# Redesigning a nanobody against an aldo/keto reductase

The target is an aldo/keto reductase from the Terrabacteria group.

Target sequence: MKEIVLGKTKICVPQNGFGALPIQRVSHEKAKELLIKAYEGGMRFFDTARAYSDSEEKIGAAFEGIPRENYILNSKTMAKTPEDFWKDLESSLSNLKTDYIDVYQFHCANQVYKPNDSTGMYEAMLEAKKQGKIRHIGITAHKLGVAKEAIASDLYETLQFPLSYLSSEKELELISMCKEHDIGYIAMKGLAGGLINQSVPAMAFMQQFDNVIPIWGIQKESELKEWLSFMDKTPKMDEEIKHFIEKEKKELAKDFCRGYTAAGKMACKHFL

Starting nanobody, numbered sequentially along the chain: EVQLVESGGGLVQAGGSLRLSCVASGITLSEYQNAWYRQPPGNERDWVATIMEGVPYYADSVKGRFTVSRDNAKNTLYLQMNSLEPEDTATYYCWDQSSRIWGQGTLVTVSS

Modelled complex:
């Protein structure tokens, strides 16, 4: 598995990250087993959020015996005021059992926070960085316009945004835009909310990019074993995989249209 | 002020049923993940059930016995607990993703 440099953060990790949203739904014991196996298998990038109930606590407990510099912690805040921001950040540091978070992000942002805006939110990030409680400032967005504005601002060192082989050409442009601005791309929803059901084509697609780290949502040991199997033999985009993807896009276009017209938008977006 | 208030706990005999409620104020539950957790005496808080975008998820230990639901009009999360066992004895907590808060908890005691 190749390592990638996450833009101007200079974070260098294998191109295979752990998405910790689903460990909200397992026991503390199972979460510890999954997290330790992920680390032992070579994963070094762990993505969580304050909004993921006890996910941060599970990571903090699991990694207590591992030197903090050996792995990358990426967390997020849904706070909309500086007071709430500091409550979230202090809770996250406590839950993760650490003095610092490598990448701290605005979660599900609907606006790009900027210096001297009316919110004071970007100043809170800068102060947290000045205090050494976070190392890099990032943003998670779900809307293309917000993502483009965030990149163009040069205020964010990472962008977390959906990416899969089902992404539109306009969405794929975000990758080259990030590269031009030296911004690390954290790819969420690499299985398109369950519309993609095979890991080999999904990983082969991501492997093509040198500035993208995928984060895979993991809840089960069987899922983890599958993503870790790619550490030794990484799938590469070839003609067989391209043909599979094109065939799958055609089949999903039929079902997508049927679901969209018959069952509405929700049926098309929720295979997870 | 944003609050989650659980209710419906109490003492019940094994095999009985209880319905827990979590009423949210200051926030709306309708578009986010909500969950029930429980903390048995002397143990860690463990996941019980989640409702996310209308889809329920259950811990193996409660599947078929517990049902999570949400009433958006009442801004309330429910946990219907049937066929209760002594190991279900715990303080039950509500979690809301959007506010990142826990409720105060409601005690459920299942006795023989």
């Amino acid at each position: 598995m190749k390592e990638i440099v996450l833009g101007k953060t200079k974070i260098c990790v294998p191109q295979n990250g752990f998405g910790a949203l689903p460990i909200q739904r397992v026991s503390h014991e199972k979460a510890k087993e999954l997290l330790i196996k992920a680390y032992e298998g070579g994963m070094r990038f762990f993505d969580t959020a304050r909004a993921y109930s006890d996910s941060e606590e599970k990571i903090g407990a699991a990694f207590e015996g591992i030197p903090r510099e050996n792995y990358i912690l990426n967390s997020k805040t849904m706070a909309k005021t500086p007071e709430d921001f500091w409550k979230d950040l202090e809770s996250s540091l406590s839950n993760l059992k650490t003095d610092y978070i490598d990448v701290y992000q605005f979660h599900c942002a609907n606006q790009v926070y900027k210096p001297n805006d009316s919110t004071g939110m970007y100043e809170a990030m800068l102060e947290a960085k000045k205090q050494g409680k976070i190392r890099h400032i990032g943003i998670t967005a779900h809307k293309l316009g917000v993502a483009k504005e965030a990149i163009a601002s040069d205020l964010y060192e990472t962008l977390q945004f959906p990416l899969s082989y089902l992404s539109s050409e306009k969405e794929l442009e975000l990758i080259s835009m990030c590269k031009e601005h030296d911004i690390g791309y954290i790819a969420m929803k690499g299985l398109a909310g369950g519309l993609i059901n095979q890991s080999v084509p999904a990983m082969a697609f991501m492997q093509q990019f040198d500035n993208v780290i995928p984060i895979w949502g993991i809840q089960k040991e069987s899922e983890l074993k599958e993503w870790l199997s790619f550490m030794d033999k990484t799938p590469k985009m070839d003609e067989e995989i391209k043909h599979f993807i094109e065939k799958e896009k055609k089949e999903l276009a039929k079902d997508f249209c049927r679901g969209y017209t018959a069952a509405g938008k929700m049926a098309c977006k929720h295979f997870l | 002020e944003v609050q989650l208030v659980e209710s419906g706990g109490g003492l019940v005999q094994a095999g009985g049923s209880l319905r827990l409620s979590c009423v949210a104020s200051g926030i709306t539950l309708s578009e986010y993940q909500n969950a029930w957790y429980r903390q048995p005496p002397g143990n860690e808080r463990d996941w019980v059930a989640t409702i996310m975008e209308g889809v329920p998820y259950y811990a193996d230990s409660v599947k078929g016995r517990f049902t999570v639901s949400r009433d958006n009009a009442k801004n309330t999360l429910y946990l219907q607990m049937n066929s209760l066992e002594p190991e279900d004895t715990a303080t039950y907590y509500c979690w809301d993703q959007s506010s990142r808060i826990w409720g105060q908890g409601t005690l459920v005691t299942v006795s023989s």

Every structure and every change in binding described here is a computational estimate, not a measurement.

1. When Y32W + Q97T was modeled, the complex with the target was stabilized. In the binder's CDR1 loop, Tyr32 had made no lasting contact, whereas the larger tryptophan reached the target's Leu21, a nonpolar partner suited to an indole ring. In CDR3, Gln97 had rested against the target's Ala51 and Met78, and the shorter threonine only grazed them. The new tryptophan contact seems the likelier source of the gain, though the substitutions were not tested separately. Both were kept, and this variant became the parent sequence.

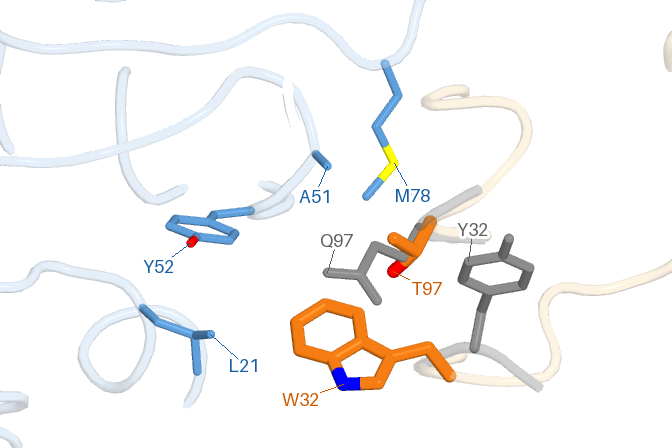
Y32W and Q97T near the target's Leu21, Ala51 and Met78, with old side chains in gray, new ones in orange and target residues in blue. Here and below, any dashes link polar atoms that lie close in one sampled model; the description keeps to bonds found in a majority of the models.

2. I'd call E53Q + W95M a loser by a wide margin for predicted binding to the target. The binder's Glu53, in CDR2, had no regular partner, but Trp95 in CDR3 had lain against the target's Ala51 and Ser53. The variant could not be placed reliably, so its contacts are unknown. A flexible methionine may be a poor replacement for a broad, rigid ring over such small residues. The parent sequence stayed as it was.

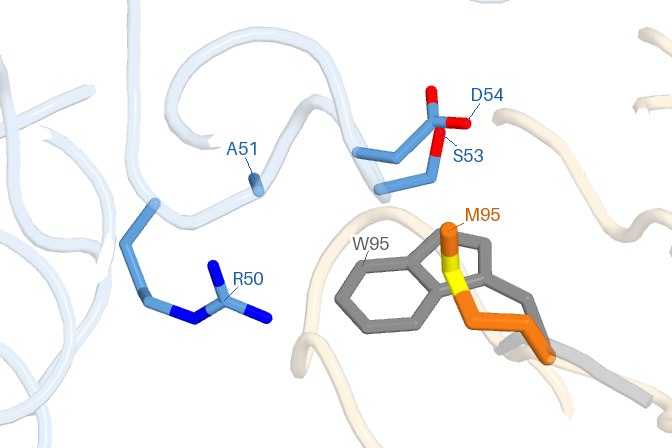
W95M, overlaid on the parent's pose, beside the target's Arg50, Ala51, Ser53 and Asp54.

3. This trial made P56I + S98T. Predicted outcome: a gain of affinity. Binder position 56, in CDR2, had no persistent contact as either proline or isoleucine. In CDR3, Ser98 had also lacked a partner, and threonine, with its extra methyl group, just brushed the target's Met78. So faint a contact does not explain the gain, and a change in the loops' preferred shapes is only a guess. Both substitutions entered the parent sequence.

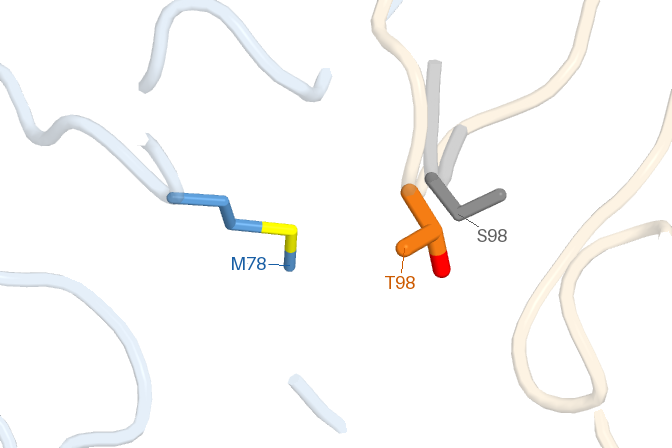
S98T and the target's Met78.

4. Judged against the parent sequence, the E31R + W95Y variant's predicted hold on the target was far looser. The binder's Glu31, in CDR1, had not engaged the target, while Trp95 had covered the target's Ala51 and Ser53. No dependable arrangement emerged for the variant. Tyrosine is aromatic but smaller and more polar than tryptophan, so it may have covered that patch less well, although the charge reversal at position 31 could also have hurt. Neither substitution was kept.

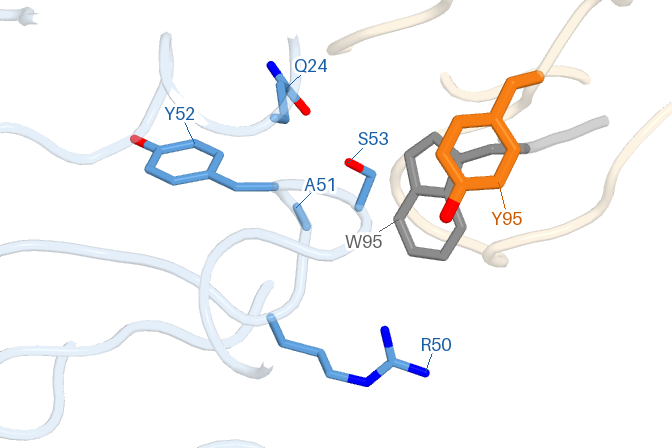
W95Y among the target's Gln24, Arg50, Ala51, Tyr52 and Ser53.

5. When M52E + T97F was modeled, the complex became more stable. In CDR2, the binder's Met52 had only skimmed the target's Leu21 and Arg25, and glutamate formed a salt bridge with that positively charged arginine. The binder's Thr97 had by now settled against the target's Ala51, but phenylalanine spread across Ala51, Tyr52, Met78 and His107, a patch of rings and nonpolar groups well suited to it. Elsewhere, the binder's Trp32 reached the target's His142, its Glu53 paired with the target's Lys189, and its Trp95 hydrogen-bonded to the target's backbone at Ala51. Hydrogen bonds from the binder's Gln33 and Arg45 backbone to the target's Gln24 and His28, respectively, were lost. Either substitution could have contributed to the gain, and both joined the parent sequence.

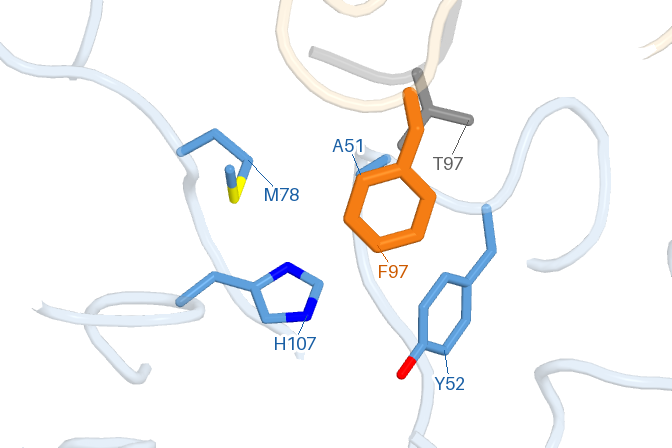
T97F with the target's Ala51, Tyr52, Met78 and His107.

6. Q33Y + F97T was, I'd say, a loser for predicted binding. In CDR1, the binder's Gln33 had lightly touched the target's Leu21 and Gln24, and tyrosine sat more fully against Gln24. Threonine at binder position 97, however, kept only the target's Met78 from the patch that phenylalanine had covered. New contacts appeared with the target's Ser27, His28 and Asp54, but the binder's Trp32, Glu53 and Thr98 let go of the target's His142, Lys189 and Met78, respectively. Losing the phenyl ring probably outweighed the additions, and the parent sequence was retained.

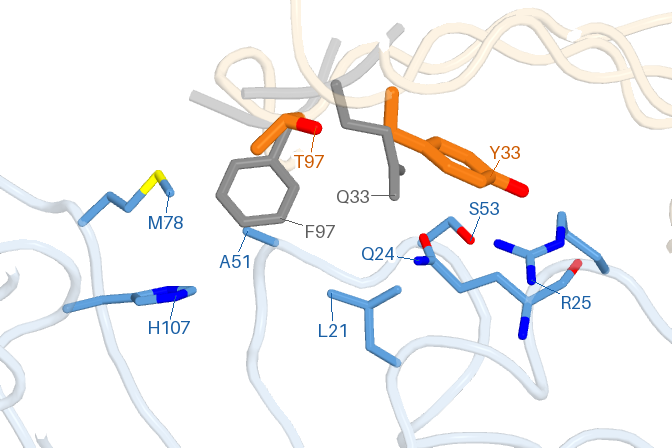
Q33Y and F97T, with target residues including Leu21, Gln24, Ala51, Met78 and His107.

7. Next came E53V + F97I. Predicted outcome: a large loss of affinity. With no trustworthy placement for this variant, the explanation rests on what was removed. Valine has no charge to continue the salt bridge between the binder's Glu53 and the target's Lys189. Isoleucine is hydrophobic, but it lacks the reach and flat face that the binder's Phe97 had offered the target's Tyr52 and His107. Either change could have been costly, and both were dropped.

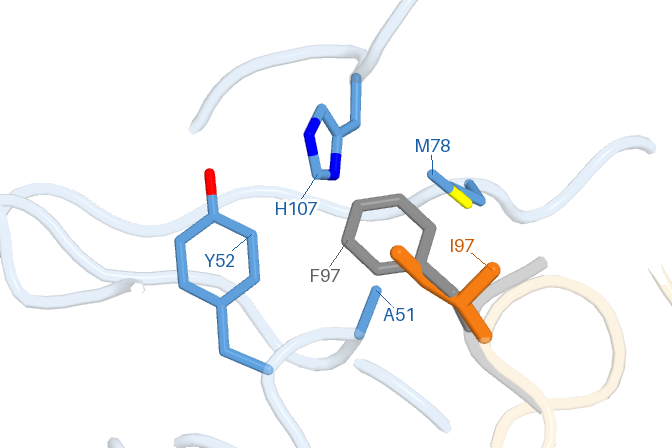
F97I beside the target's Ala51, Tyr52, Met78 and His107.

8. Compared with the parent sequence, the Y57P + F97Y variant had a much looser predicted hold. In CDR2, the binder's Tyr57 had leaned on the target's Arg25, which proline hardly reached. Tyrosine at binder position 97 still lay against the target's Ala51, Tyr52 and Met78, and now met His107 through a hydrogen bond. Meanwhile, the binder's Trp32 came away from the target's Cys108 and His142, and its Glu44 lost a hydrogen bond to the target's His28. Proline may have distorted the backbone, or the added hydroxyl may have shifted the binder. The parent sequence was unchanged.

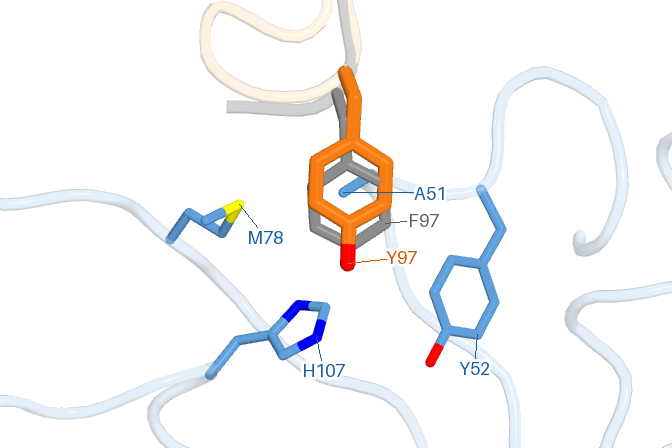
F97Y with the target's Ala51, Tyr52, Met78 and His107.

9. When W95F + T98S was modeled, the complex was strongly destabilized. In the parent, the binder's Trp95 had both covered the target's Ala51 and Ser53 and hydrogen-bonded to the Ala51 backbone, while its Thr98 rested on the target's Met78. The variant's position was too uncertain to read contacts from. Phenylalanine lacks tryptophan's second ring and its NH donor, and serine lacks threonine's methyl group, so even these conservative substitutions may have removed useful features. Neither was carried forward.

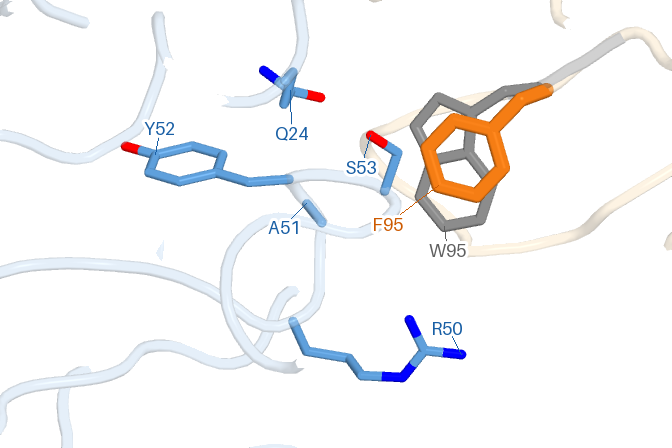
W95F, overlaid on the parent's pose, near the target's Gln24, Arg50, Ala51, Tyr52 and Ser53.

10. I'd call W32F + R100Q a heavy loser for modeled binding. At binder position 32, phenylalanine gave up tryptophan's contacts with the target's Cys108 and His142 and merely grazed Leu21. In CDR3, the binder's Arg100 had formed salt bridges with the target's Asp84 and Asp88, lain along Arg50, Ala51 and Met78, and used its backbone to hydrogen-bond to Arg50. Glutamine stayed against Arg50 and Ala51 but offered the acidic pair only a hydrogen bond to Asp88. The binder's Glu44 also lost its hydrogen bond to the target's His28, and its Thr98 left the target's Met78. The smaller ring and the missing charge plausibly both mattered, and the variant was set aside.

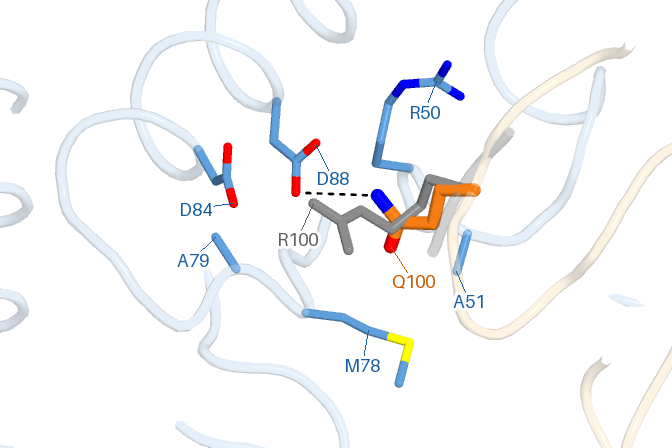
R100Q among the target's Arg50, Ala51, Met78, Ala79, Asp84 and Asp88.

11. This trial combined Q33V + W95L. Predicted outcome: a steep loss of affinity. The binder's Gln33 had made only glancing contact with the target's Leu21 and Gln24, so suspicion falls mainly on the replacement of Trp95. Leucine offers neither a broad face for the target's Ala51 and Ser53 nor a side-chain hydrogen bond donor. That remains an inference, since the model gave no reliable picture of the new interface. The parent sequence stood.

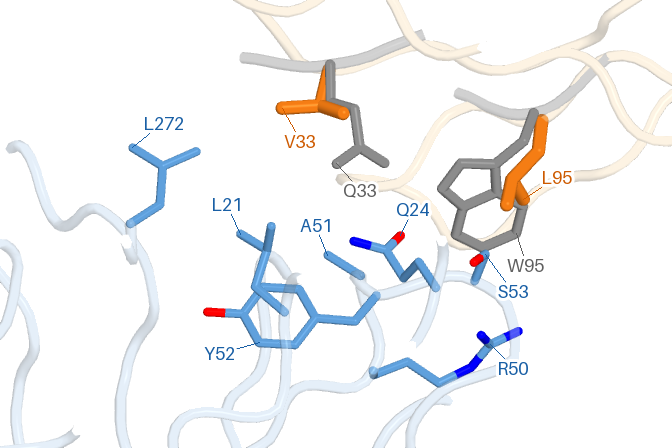
Q33V and W95L, overlaid on the parent's pose, with target residues including Leu21, Gln24, Ala51 and Ser53.

12. Against the parent sequence, the T98N + R100K variant's computed grip was far weaker. Its binding geometry was unresolved. Lysine preserved the charge at binder position 100, but its compact amino group may not span the target's Asp84 and Asp88 as arginine's wide guanidinium group had. At binder position 98, asparagine would also be a more polar neighbor than threonine for the target's Met78. Keeping the charge was not enough in this pairing, and both substitutions were discarded.

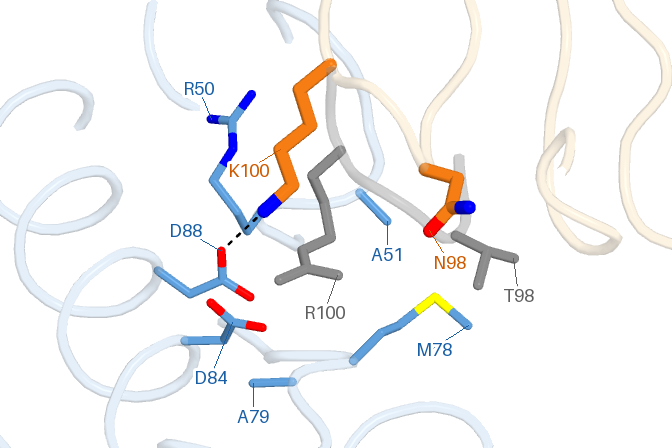
T98N and R100K near the target's Arg50, Met78, Asp84 and Asp88.

13. Modeling T50I + E52D left the complex much less stable. Both binder positions are in CDR2 and had faced the target's Arg25, Thr50 with a light touch and Glu52 with a salt bridge. The variant could not be positioned with any certainty. Aspartate keeps the negative charge but is one carbon shorter and may have fallen short of the arginine, while the bulkier isoleucine could have crowded the same spot. Neither entered the parent sequence.

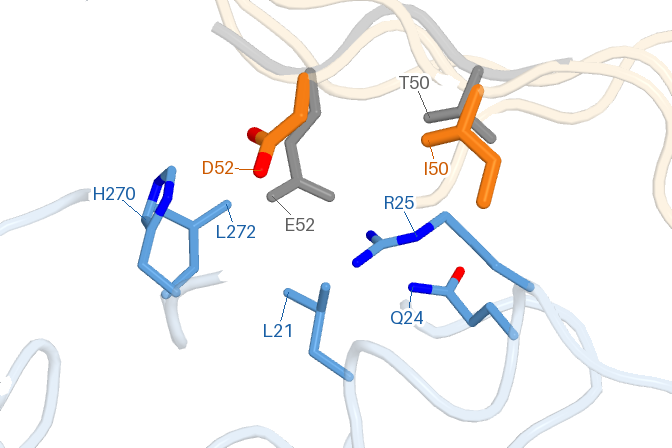
T50I and E52D, overlaid on the parent's pose, with target residues including Leu21, Gln24 and Arg25.

14. I'd rate Y57E + F97Y a big loser for predicted binding. Glutamate at binder position 57 traded tyrosine's packing against the target's Arg25 for a salt bridge, but the binder's Glu52 lost its own bridge to that residue, suggesting that the two acids competed. The binder's Tyr97 kept all of phenylalanine's partners and added a hydrogen bond to the target's His107. Elsewhere, the binder's Glu53 and Thr98 parted from the target's Lys189 and Met78, respectively. The new polar contacts apparently did not repay the losses, and the parent sequence remained.

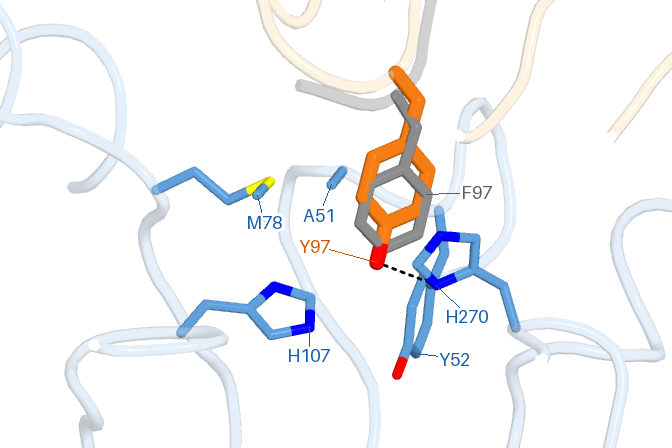
F97Y among the target's Ala51, Tyr52, Met78, His107 and His270.

15. The next pair was E53S + R100Y. Predicted outcome: a sharp loss of affinity. Each substitution removed a charge that had been matched across the interface, the binder's Glu53 by the target's Lys189 and the binder's Arg100 by the target's Asp84 and Asp88. The variant yielded no credible set of contacts, but neutral hydroxyl groups would probably be weak replacements for those salt bridges. Neither substitution was adopted.

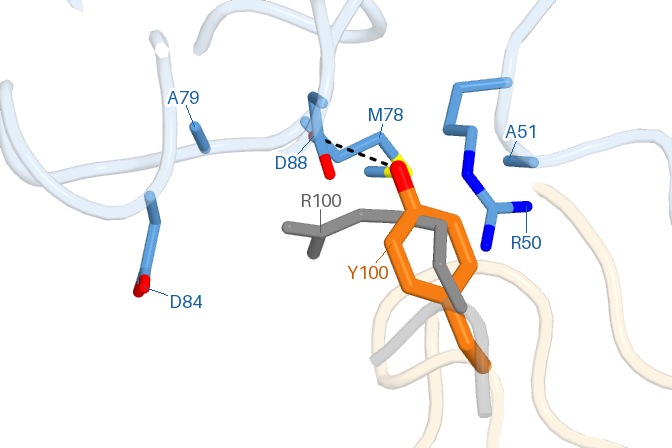
R100Y beside the target's Arg50, Ala51, Met78, Ala79, Asp84 and Asp88.

16. Judged against the parent sequence, W32V + Q33S was predicted to hold the target far more loosely. Both substitutions shortened CDR1 side chains, and where the variant sat was unclear. Valine is unlikely to reach the target's Cys108 and His142 as the binder's Trp32 had. The binder's Gln33 had less contact to lose, though its replacement cannot be ruled out as a cause. The parent sequence was kept.

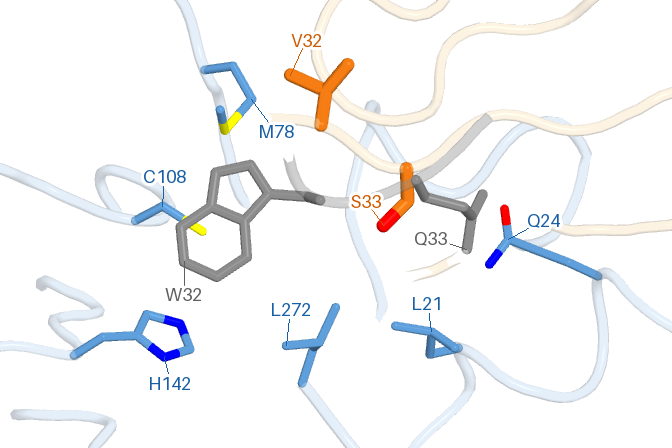
W32V and Q33S, overlaid on the parent's pose, with target residues including Leu21, Gln24, Cys108 and His142.

17. When F97R + R100G was modeled, the complex was greatly destabilized. The new contacts could not be assigned reliably. Arginine at binder position 97 would bring a charge to the largely nonpolar patch around the target's Ala51, Tyr52 and Met78. Glycine at binder position 100 left no side chain for the target's Asp84 and Asp88, and may have made CDR3 floppier. Both substitutions were rejected.

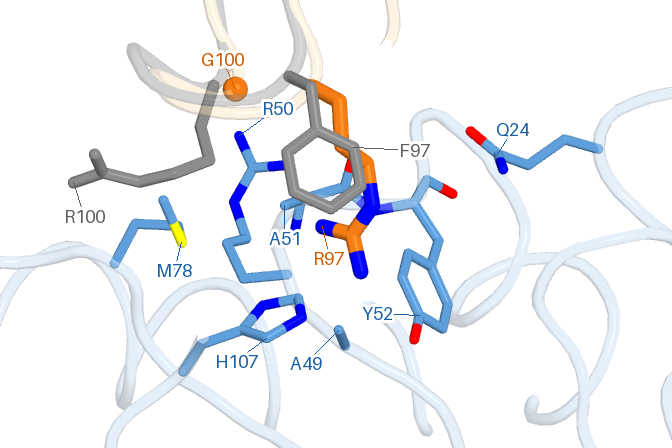
F97R and R100G, overlaid on the parent's pose, with target residues including Arg50, Ala51, Tyr52, Met78 and His107.

The best design was the one from trial 5, carrying Y32W + M52E + P56I + Q97F + S98T relative to the start. It was predicted to bind far better than the starting nanobody, and its interface was modeled with confidence.

Final sequence: EVQLVESGGGLVQAGGSLRLSCVASGITLSEWQNAWYRQPPGNERDWVATIEEGVIYYADSVKGRFTVSRDNAKNTLYLQMNSLEPEDTATYYCWDFTSRIWGQGTLVTVSS

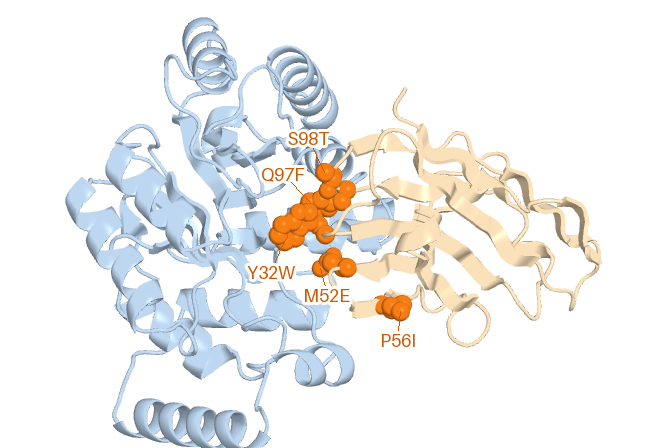
The whole final complex, with the target in pale blue, the binder in pale orange and the side chains that differ from the start as orange spheres.

So what does this target want from a binder? The predictions favor large aromatic side chains at three binder positions: Trp95 over the target's Ala51 and Ser53, Phe97 against its Ala51, Tyr52, Met78 and His107, and Trp32 against its Cys108 and His142. They also favor long side chains of complementary charge, with the binder's Glu52 meeting the target's Arg25, Glu53 meeting its Lys189, and Arg100 meeting its Asp84 and Asp88. The binder's Tyr57 and Thr98 add packing against the target's Arg25 and Met78, respectively. Its framework residues Tyr37, Glu44, Trp47 and Trp102 complete the interface, though they were never varied.

The predictions argue against shrinking the rings or removing the paired charges, and for caution with look-alikes such as W95F, F97Y, E52D and R100K. A new hydrogen bond or salt bridge was no guarantee of better predicted binding when established contacts disappeared alongside it. Because substitutions always came in pairs, no single one can take the credit or blame, and the case is strongest for binder positions 95, 97 and 100, where every variant that replaced tryptophan, phenylalanine or arginine, respectively, was predicted to bind less well.